Design review of a nanobody against a bacterial PIN-family protein

The starting design was a 114-residue nanobody (VHH), modelled against a putative bacterial toxin-antitoxin system toxin component of the PIN family. All structures and outcomes here were computed by structure prediction, and none was confirmed by experiment.

Target sequence: MNTVPKEKKVKVVLDTNIIISGLIFQGKQRQVLNLFYKGSITVCISSPILKELSGVLYKKFNWDRKRIHNIIVKIGNKAILVNPREKISAVKEDADNRILECALESHCQFILSGDKKHLLPLKQYKGIRILSTAEFLKII

Starting design: QVQLVESGGGLVQVGGSLRLSCVVSGSVSSINLIGWYRQAPGKRREMVADIIGDDDPSYAGSVKGRFTISRDNAKKTSYLQMNNVKPEDTGVYYCRLITFYVYWGQGTQVTVSS

In silico complex, binder last:
Amino acid sequence: MNTVPKEKKVKVVLDTNIIISGLIFQGKQRQVLNLFYKGSITVCISSPILKELSGVLYKKFNWDRKRIHNIIVKIGNKAILVNPREKISAVKEDADNRILECALESHCQFILSGDKKHLLPLKQYKGIRILSTAEFLKII
Amino acid sequence: QVQLVESGGGLVQVGGSLRLSCVVSGSVSSINLIGWYRQAPGKRREMVADIIGDDDPSYAGSVKGRFTISRDNAKKTSYLQMNNVKPEDTGVYYCRLITFYVYWGQGTQVTVSS
Repeated sequence: MNTVPKEKKVKVVLDTNIIISGLIFQGKQRQVLNLFYKGSITVCISSPILKELSGVLYKKFNWDRKRIHNIIVKIGNKAILVNPREKISAVKEDADNRILECALESHCQFILSGDKKHLLPLKQYKGIRILSTAEFLKII
Repeated sequence: QVQLVESGGGLVQVGGSLRLSCVVSGSVSSINLIGWYRQAPGKRREMVADIIGDDDPSYAGSVKGRFTISRDNAKKTSYLQMNNVKPEDTGVYYCRLITFYVYWGQGTQVTVSS
């Protein structure tokens, strides 16, 4: 029961490492993925983020290609896939810029990240709050 | 049902001050992330300020040092103190609350005149 206009669930963009941590380990990142799978929050994602996710799972975690394919399809079918039109160079790390551009295109409320060097110090980007997973779970 | 009602808008002279209030009613136990956006004619709605809890505010660069956001969780109310207002502060100011859902108020007009 709520008075929220239709389609107004909170939308988030997950830093690639949040997704990986949630797939591999128990903890707060997995709790966020479970909220996403249950439909309690909306996750937005882009092709560059999916490509980075696939690459890390393959190269660093030795997932086979079939397992990676299955998880990419699962995430892609449930998430809102956006195609950012604007290239962003707001921070030094290119992967972090891909997160920012996805967030901007999707009009999300939050970016979730553990990046204490580049993303978290911004606190917000164009009105989008950048939070740790722990901070996010305390808000919702 | 959750409702957000803004008040305190009106006409203010350049350099003056105005205080906006947003009262949240309905089935909400806390207002952990509440904030203010504004929309000038012909422009997109832009973030002005928000606050997490009582001590984690964030401000748009154009208002930093002039505006102060606060909240009173017991009263389910957020305040935006607008000091040293400028013509570019003119617009409709909207309150926004985030839970699992995004809630907006109806807006209150602020007009800065010289």

Residues are numbered sequentially along each chain, not by an antibody scheme. In the binder's CDR3, Phe100 and Val102 paired backbone to backbone with target Val10 and Lys8, while Ile98 rested on target Gln109 and Phe110. In CDR2, Asp50, Ile52 and Asp56 gathered around target Arg129. CDR1 reached target Phe110, Lys138 and Ile139, and framework residues Tyr37 and Met47 met target Gly127. This was the initial working design, meaning the best so far, from which each mutant was made and against which it was judged. All edits were to the binder.

1. The edit p.Asp56Asn neutralised a CDR2 aspartate that formed salt bridges with target Lys123 and Arg129 but also lay near the like charge of target Glu135. Predicted binding was essentially unchanged, and the edit was not kept. Asn56 retained the backbone hydrogen bond to target Arg129 and replaced the ionic contacts with a hydrogen bond to that arginine. Relief from repulsion may have offset the lost attraction.

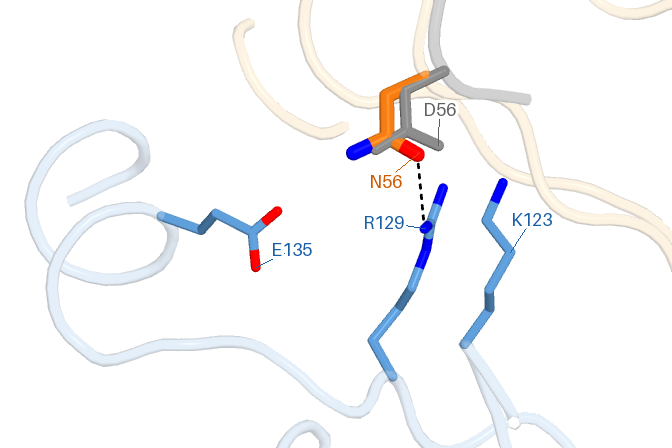
The p.Asp56Asn edit, with the old side chain in gray, the new one in orange, and target Lys123, Arg129 and Glu135 in blue. Each close-up shows one of several predicted models, with close polar atoms joined by dashes; the discussion ignores those that don't recur across predictions.

2. In p.Asp50Glu, a CDR2 acid that lay against target Arg129 and formed a salt bridge with it grew by a methylene. This was predicted to diminish binding greatly. Glu50 kept the salt bridge but not the packing. Binder Tyr37 and Met47 also lost target Gly127, and Asp56 lost its bridge to target Lys123, while Asp55 came near the like-charged target Glu135. The longer side chain probably shifted this face of the nanobody, so conserving the charge was not enough.

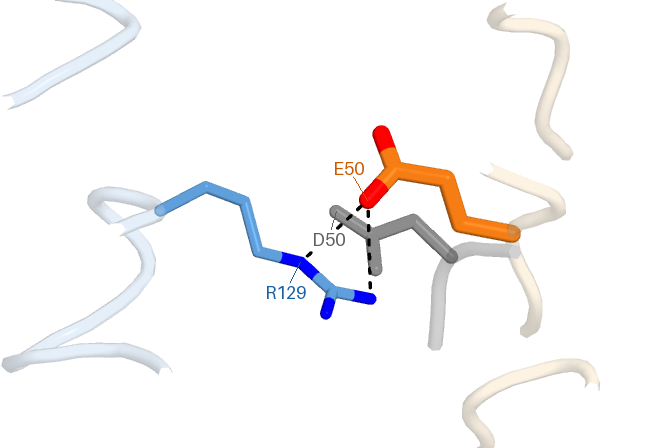
The p.Asp50Glu edit beside target Arg129.

3. The edit p.Ile51Val shortened a CDR2 residue that only grazed target Arg129. The mutant was predicted to diminish binding sharply and was set aside. Val51 had no stable target contact, and the contacts with target Gly127 and the salt bridge to target Lys123 vanished, as in mutant 2. Ile51 may support the shape of CDR2 from within the nanobody, an indirect role that its own target contacts would not reveal.

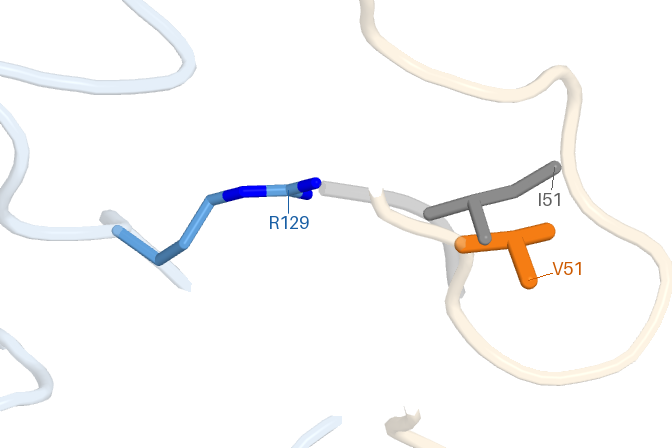
The p.Ile51Val edit, drawn with target Arg129.

4. With p.Phe100Ala, CDR3 gave up an aromatic ring that nestled among target Leu35, Ser40, Ile41 and Ile140. Binding was predicted to stay about level, and the working design kept its phenylalanine. Ala100 lost the side-chain packing but preserved the backbone hydrogen bond with target Val10. The main chain therefore seemed to matter more here than the ring, despite all the surface the ring had covered.

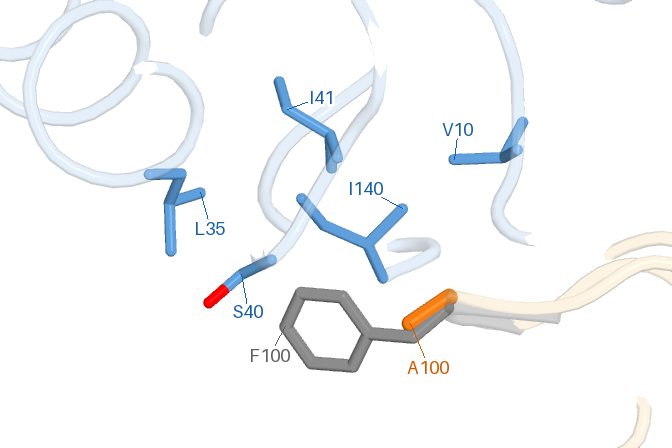
The p.Phe100Ala edit among target Val10, Leu35, Ser40, Ile41 and Ile140.

5. This mutant combined p.Pro57Val, p.Tyr59Asn, p.Ile98Gly and p.Tyr103Trp. In CDR2, Pro57 had made a backbone hydrogen bond to target Lys123, and Tyr59 had brushed target Gln124. In CDR3, Ile98 had covered target Gln109 and Phe110, while Tyr103 had no consistent partner. Together the edits were predicted to diminish binding severely, and none was kept. The nanobody could not be placed reliably, so its new contacts were unknown. Glycine at 98 could have removed packing and loosened the loop, but no edit was isolated.

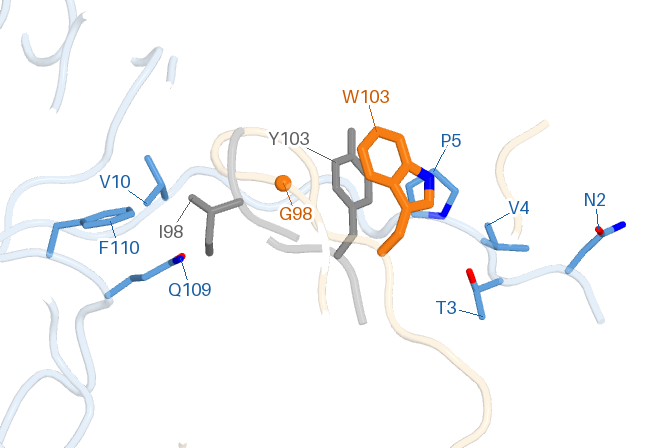
The p.Ile98Gly and p.Tyr103Trp edits, with target residues including Pro5, Val10, Gln109 and Phe110.

6. The edits p.Ile51Asp, p.Pro57Asp, p.Arg96Glu and p.Val102Ile came together. Ile51 and Arg96 had lightly touched target Arg129 and Gln109, respectively. Pro57 and Val102 had bonded through their backbones to target Lys123 and Lys8, with Val102 also leaning on target Gln109. The set was predicted to diminish binding by a wide margin and was discarded. No dependable binding geometry emerged. A charge at the probably inward-facing position 51 was one plausible cause, as was the added acidity of an already acidic CDR2.

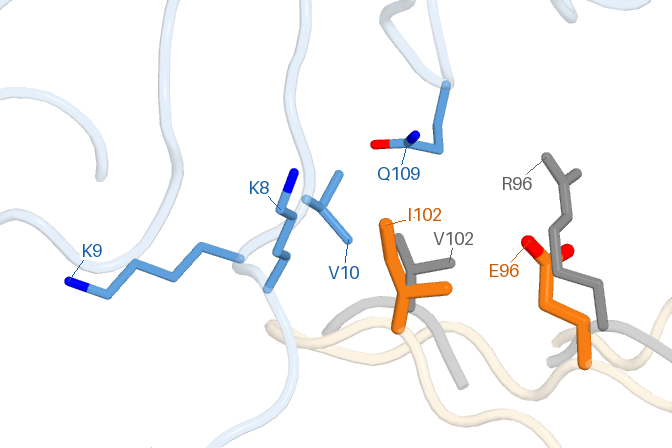
The p.Val102Ile and p.Arg96Glu edits near target Lys8, Lys9, Val10 and Gln109.

7. Here p.Asp50Ser, p.Ile51Ala and p.Asp56Met in CDR2 accompanied p.Ile98Leu in CDR3. The aspartates had supplied the salt bridges to target Arg129 and Lys123, Ile51 had skimmed that arginine, and Ile98 had sat on target Gln109 and Phe110. Predicted binding was greatly diminished, leaving the working design in place. The modelled complex was too uncertain to read contacts from. Stripping the acids that faced a basic patch was a reasonable explanation, although a smaller residue at 51 had already been costly alone.

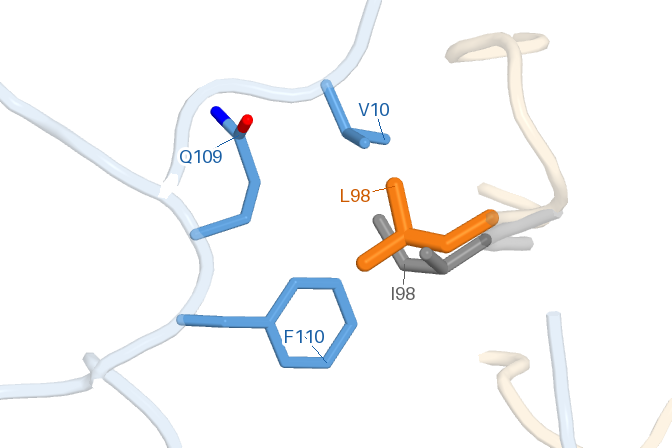
The p.Ile98Leu edit with target Val10, Gln109 and Phe110.

8. The next mutant carried p.Asp50Trp, p.Ser58Leu, p.Val102Leu and p.Tyr103Asp. Asp50 had paired with target Arg129, and Ser58 had just reached target Gln124 and Arg129. Val102 had engaged target Lys8 and Gln109, whereas Tyr103 had no lasting contact. These edits were predicted to diminish binding heavily and were dropped. There was no trustworthy placement on the target. A bulky, neutral indole may have fitted poorly where even glutamate was disruptive, though the other edits could have contributed.

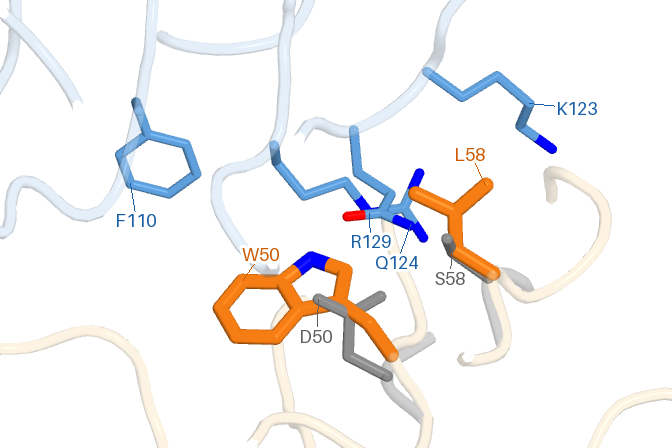
The p.Asp50Trp and p.Ser58Leu edits laid onto the earlier design's pose, with target Phe110, Lys123, Gln124 and Arg129.

9. The single edit p.Val102Trp enlarged the CDR3 residue that paired with the backbone of target Lys8 and rested against target Gln109. It was predicted to diminish binding steeply, so valine stayed. The nanobody no longer had a well-defined position on the target. Backbone pairing holds chains close together, and there was probably too little room for an indole without pulling them apart.

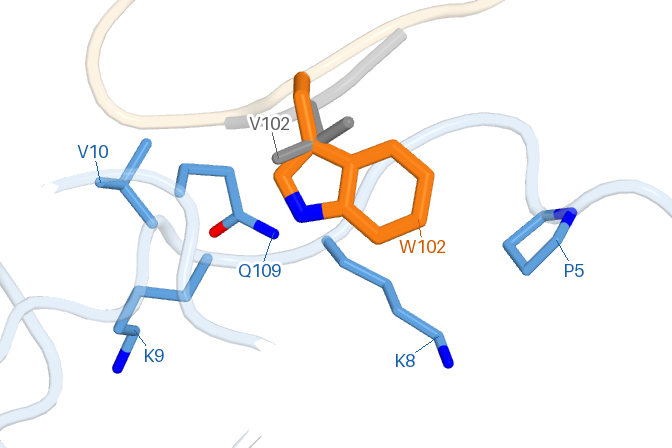
The p.Val102Trp edit with target Pro5, Lys8, Lys9, Val10 and Gln109.

10. This mutant joined p.Ile52Thr, p.Ser58Ala, p.Ile98Val and p.Phe100Leu. Ile52 had lain against target Arg129 and Ile139, and Ser58 at the fringe of target Gln124 and Arg129. Ile98 had contacted target Gln109 and Phe110, and Phe100 the patch around target Ile41 and Ile140. The combination was predicted to boost binding and became the working design. Thr52 only grazed target Arg129, while Ala58 now packed against it. Val98 kept target Phe110, and Leu100 kept target Ile140 and the backbone bond to target Val10. Elsewhere, binder Met47 reached target Gln124 and Asp54 gained a salt bridge with target Lys138, though Asp56 lost its bridge to target Arg129. Smaller side chains may have let the surfaces settle together, but the credit belonged to the set as a whole.

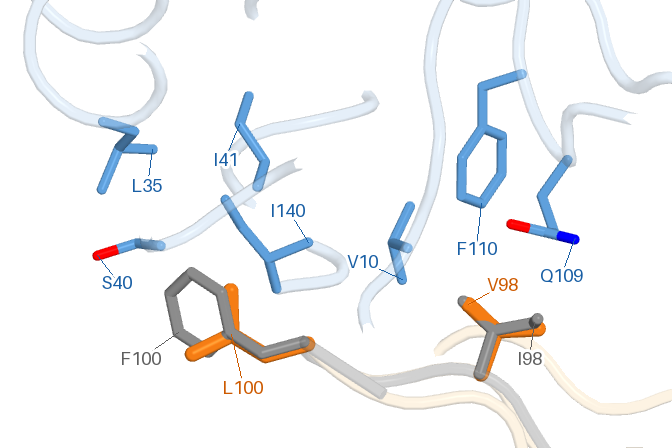
The p.Phe100Leu and p.Ile98Val edits with target Val10, Leu35, Ser40, Ile41, Gln109, Phe110 and Ile140.

11. The edit p.Pro57Ala removed the ring from a CDR2 residue whose backbone hydrogen-bonded to target Lys123. Predicted binding hardly moved, and proline was retained. Ala57 made the same bond, and binder Asp56 recovered its salt bridge with target Arg129. A main-chain contact evidently did not need the ring, and the restored bridge brought no clear benefit, in keeping with mutant 1.

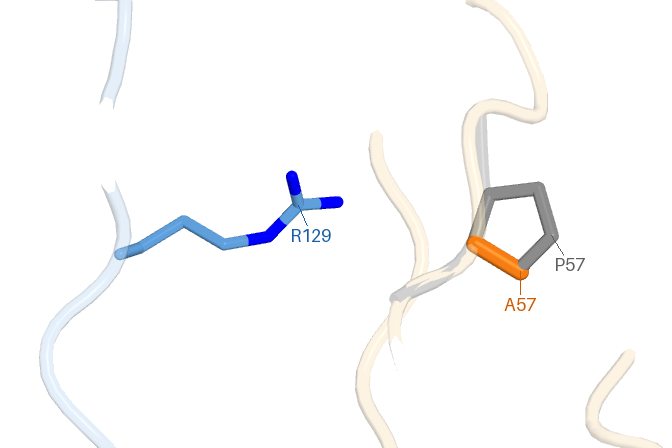
The p.Pro57Ala edit near target Arg129.

12. In CDR1, p.Ile31Asn put a polar amide in place of a hydrophobic side chain with no steady partner on the target. This was predicted to boost binding, and the mutant became the working design. Asn31 made only glancing contact with target Lys138 and Ile139, while binder Ala58 gained packing on target Gln124. Binder Asn32 lost its hydrogen bond to target Lys138, and Asp50 lost its packing on target Arg129 but kept the salt bridge. Asparagine may have suited an exposed rim better, though the contacts did not clearly explain the gain.

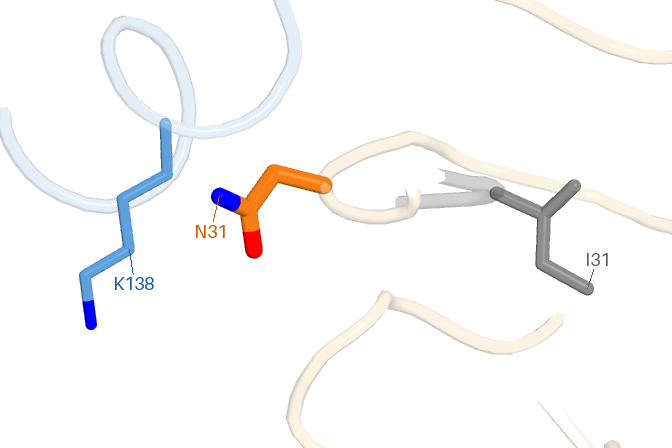
The p.Ile31Asn edit near target Lys138, with the old binder laid onto the new pose.

13. The reversions p.Asn31Ile and p.Val98Ile were combined with p.Asp56Asn and p.Pro57Thr. Asn31 had brushed target Lys138 and Ile139, and Val98 had rested on target Phe110. Asp56 had formed a salt bridge with target Lys123, to which the Pro57 backbone also bonded. The mutant was predicted to diminish binding and was not adopted. Ile31 made no persistent contact, and Asn56 lost the bridge but hydrogen-bonded to target Glu135. Thr57 and Ile98 preserved their predecessors' contacts. Undoing mutant 12 was a likely contributor, especially as Asn56 had been neutral earlier, but the effects could not be separated.

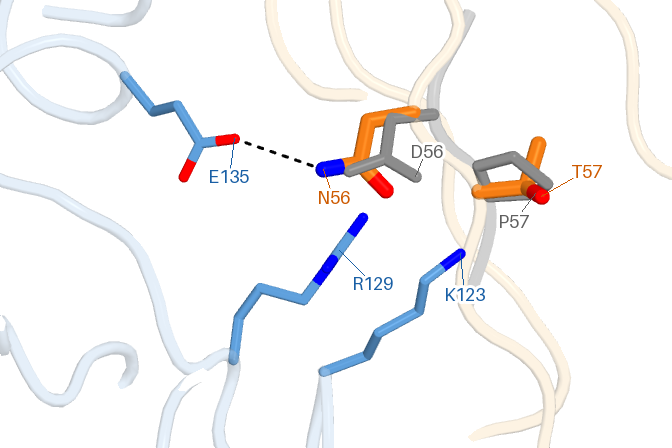
The p.Asp56Asn and p.Pro57Thr edits with target Lys123, Arg129 and Glu135.

14. Another mutant brought together p.Asn31Leu, p.Asp50Gly, p.Arg96Lys and p.Val98Ile. Asn31 had been marginally in touch with target Lys138 and Ile139, as had Arg96 with target Gln109. Asp50 had paired with target Arg129, and Val98 had met target Phe110. The edits were predicted to diminish binding drastically, and the working design stood. No reliable complex was obtained. Losing the Asp50 carboxylate was a plausible cause, since every mutant altering that residue had fared much worse, although Asn31 was lost here too.

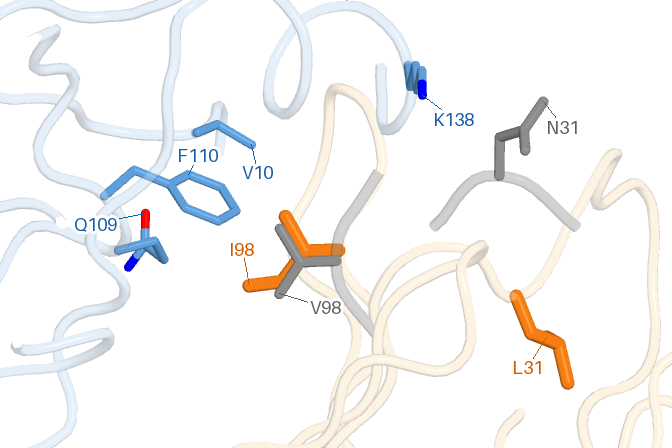
The p.Val98Ile and p.Asn31Leu edits with target Val10, Gln109, Phe110 and Lys138.

15. The edit p.Leu100Pro replaced the CDR3 leucine that touched target Ile140 and paired with the backbone of target Val10. It was predicted to diminish binding, and leucine was kept. Pro100 held on to the backbone bond, presumably through its carbonyl, but lost the packing. Because alanine had shed the packing here at little cost in the starting design, proline's restriction of the backbone was the likelier cause.

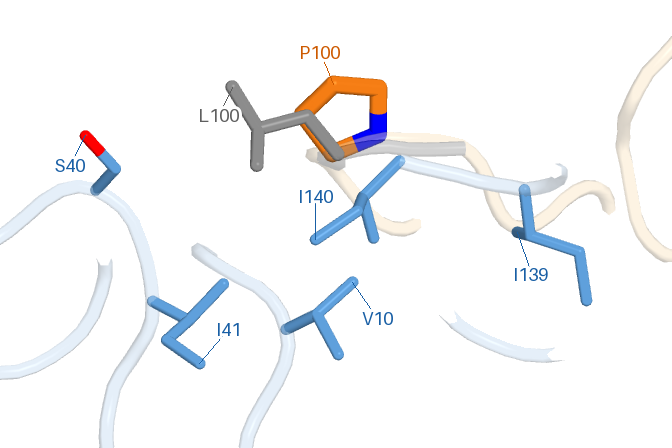
The p.Leu100Pro edit with target Val10, Ser40, Ile41, Ile139 and Ile140.

The best design overall was mutant 12, which carried p.Ile31Asn, p.Ile52Thr, p.Ser58Ala, p.Ile98Val and p.Phe100Leu. Together these were predicted to boost binding greatly over the start, and the interface was modelled with confidence.

Final design: QVQLVESGGGLVQVGGSLRLSCVVSGSVSSNNLIGWYRQAPGKRREMVADITGDDDPAYAGSVKGRFTISRDNAKKTSYLQMNNVKPEDTGVYYCRLVTLYVYWGQGTQVTVSS

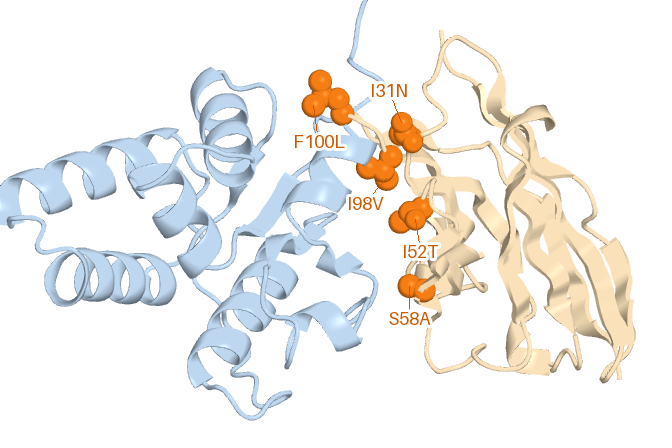
The whole final complex, with the target in pale blue, the binder in pale orange and the side chains that differ from the start as orange spheres.

Against this target, the predictions favored a binder anchored by an acidic CDR2 and a backbone-paired CDR3. In CDR2, that meant a short acid at position 50 facing target Arg129, with isoleucine retained at 51. Binder Asp54 and Asp56 paired with target Lys138 and Lys123, although single edits suggested that the charge at 56 and the ring at 57 were dispensable. Framework Tyr37 and Met47 held the neighbouring surface at target Gly127.

In CDR3, the predictions favored main-chain bonds from positions 100 and 102 to target Val10 and Lys8, along with modest aliphatic side chains: Val98 on target Phe110, Leu100 on target Ile140 and Val102 on target Gln109. Val98 and Leu100 were favored as a set with the small Thr52 and Ala58, while polar Asn31 helped as a single edit. The changes to avoid, by these predictions, were lengthening or removing the acid at 50, trimming Ile51, placing a large aromatic at 102 and putting proline at 100.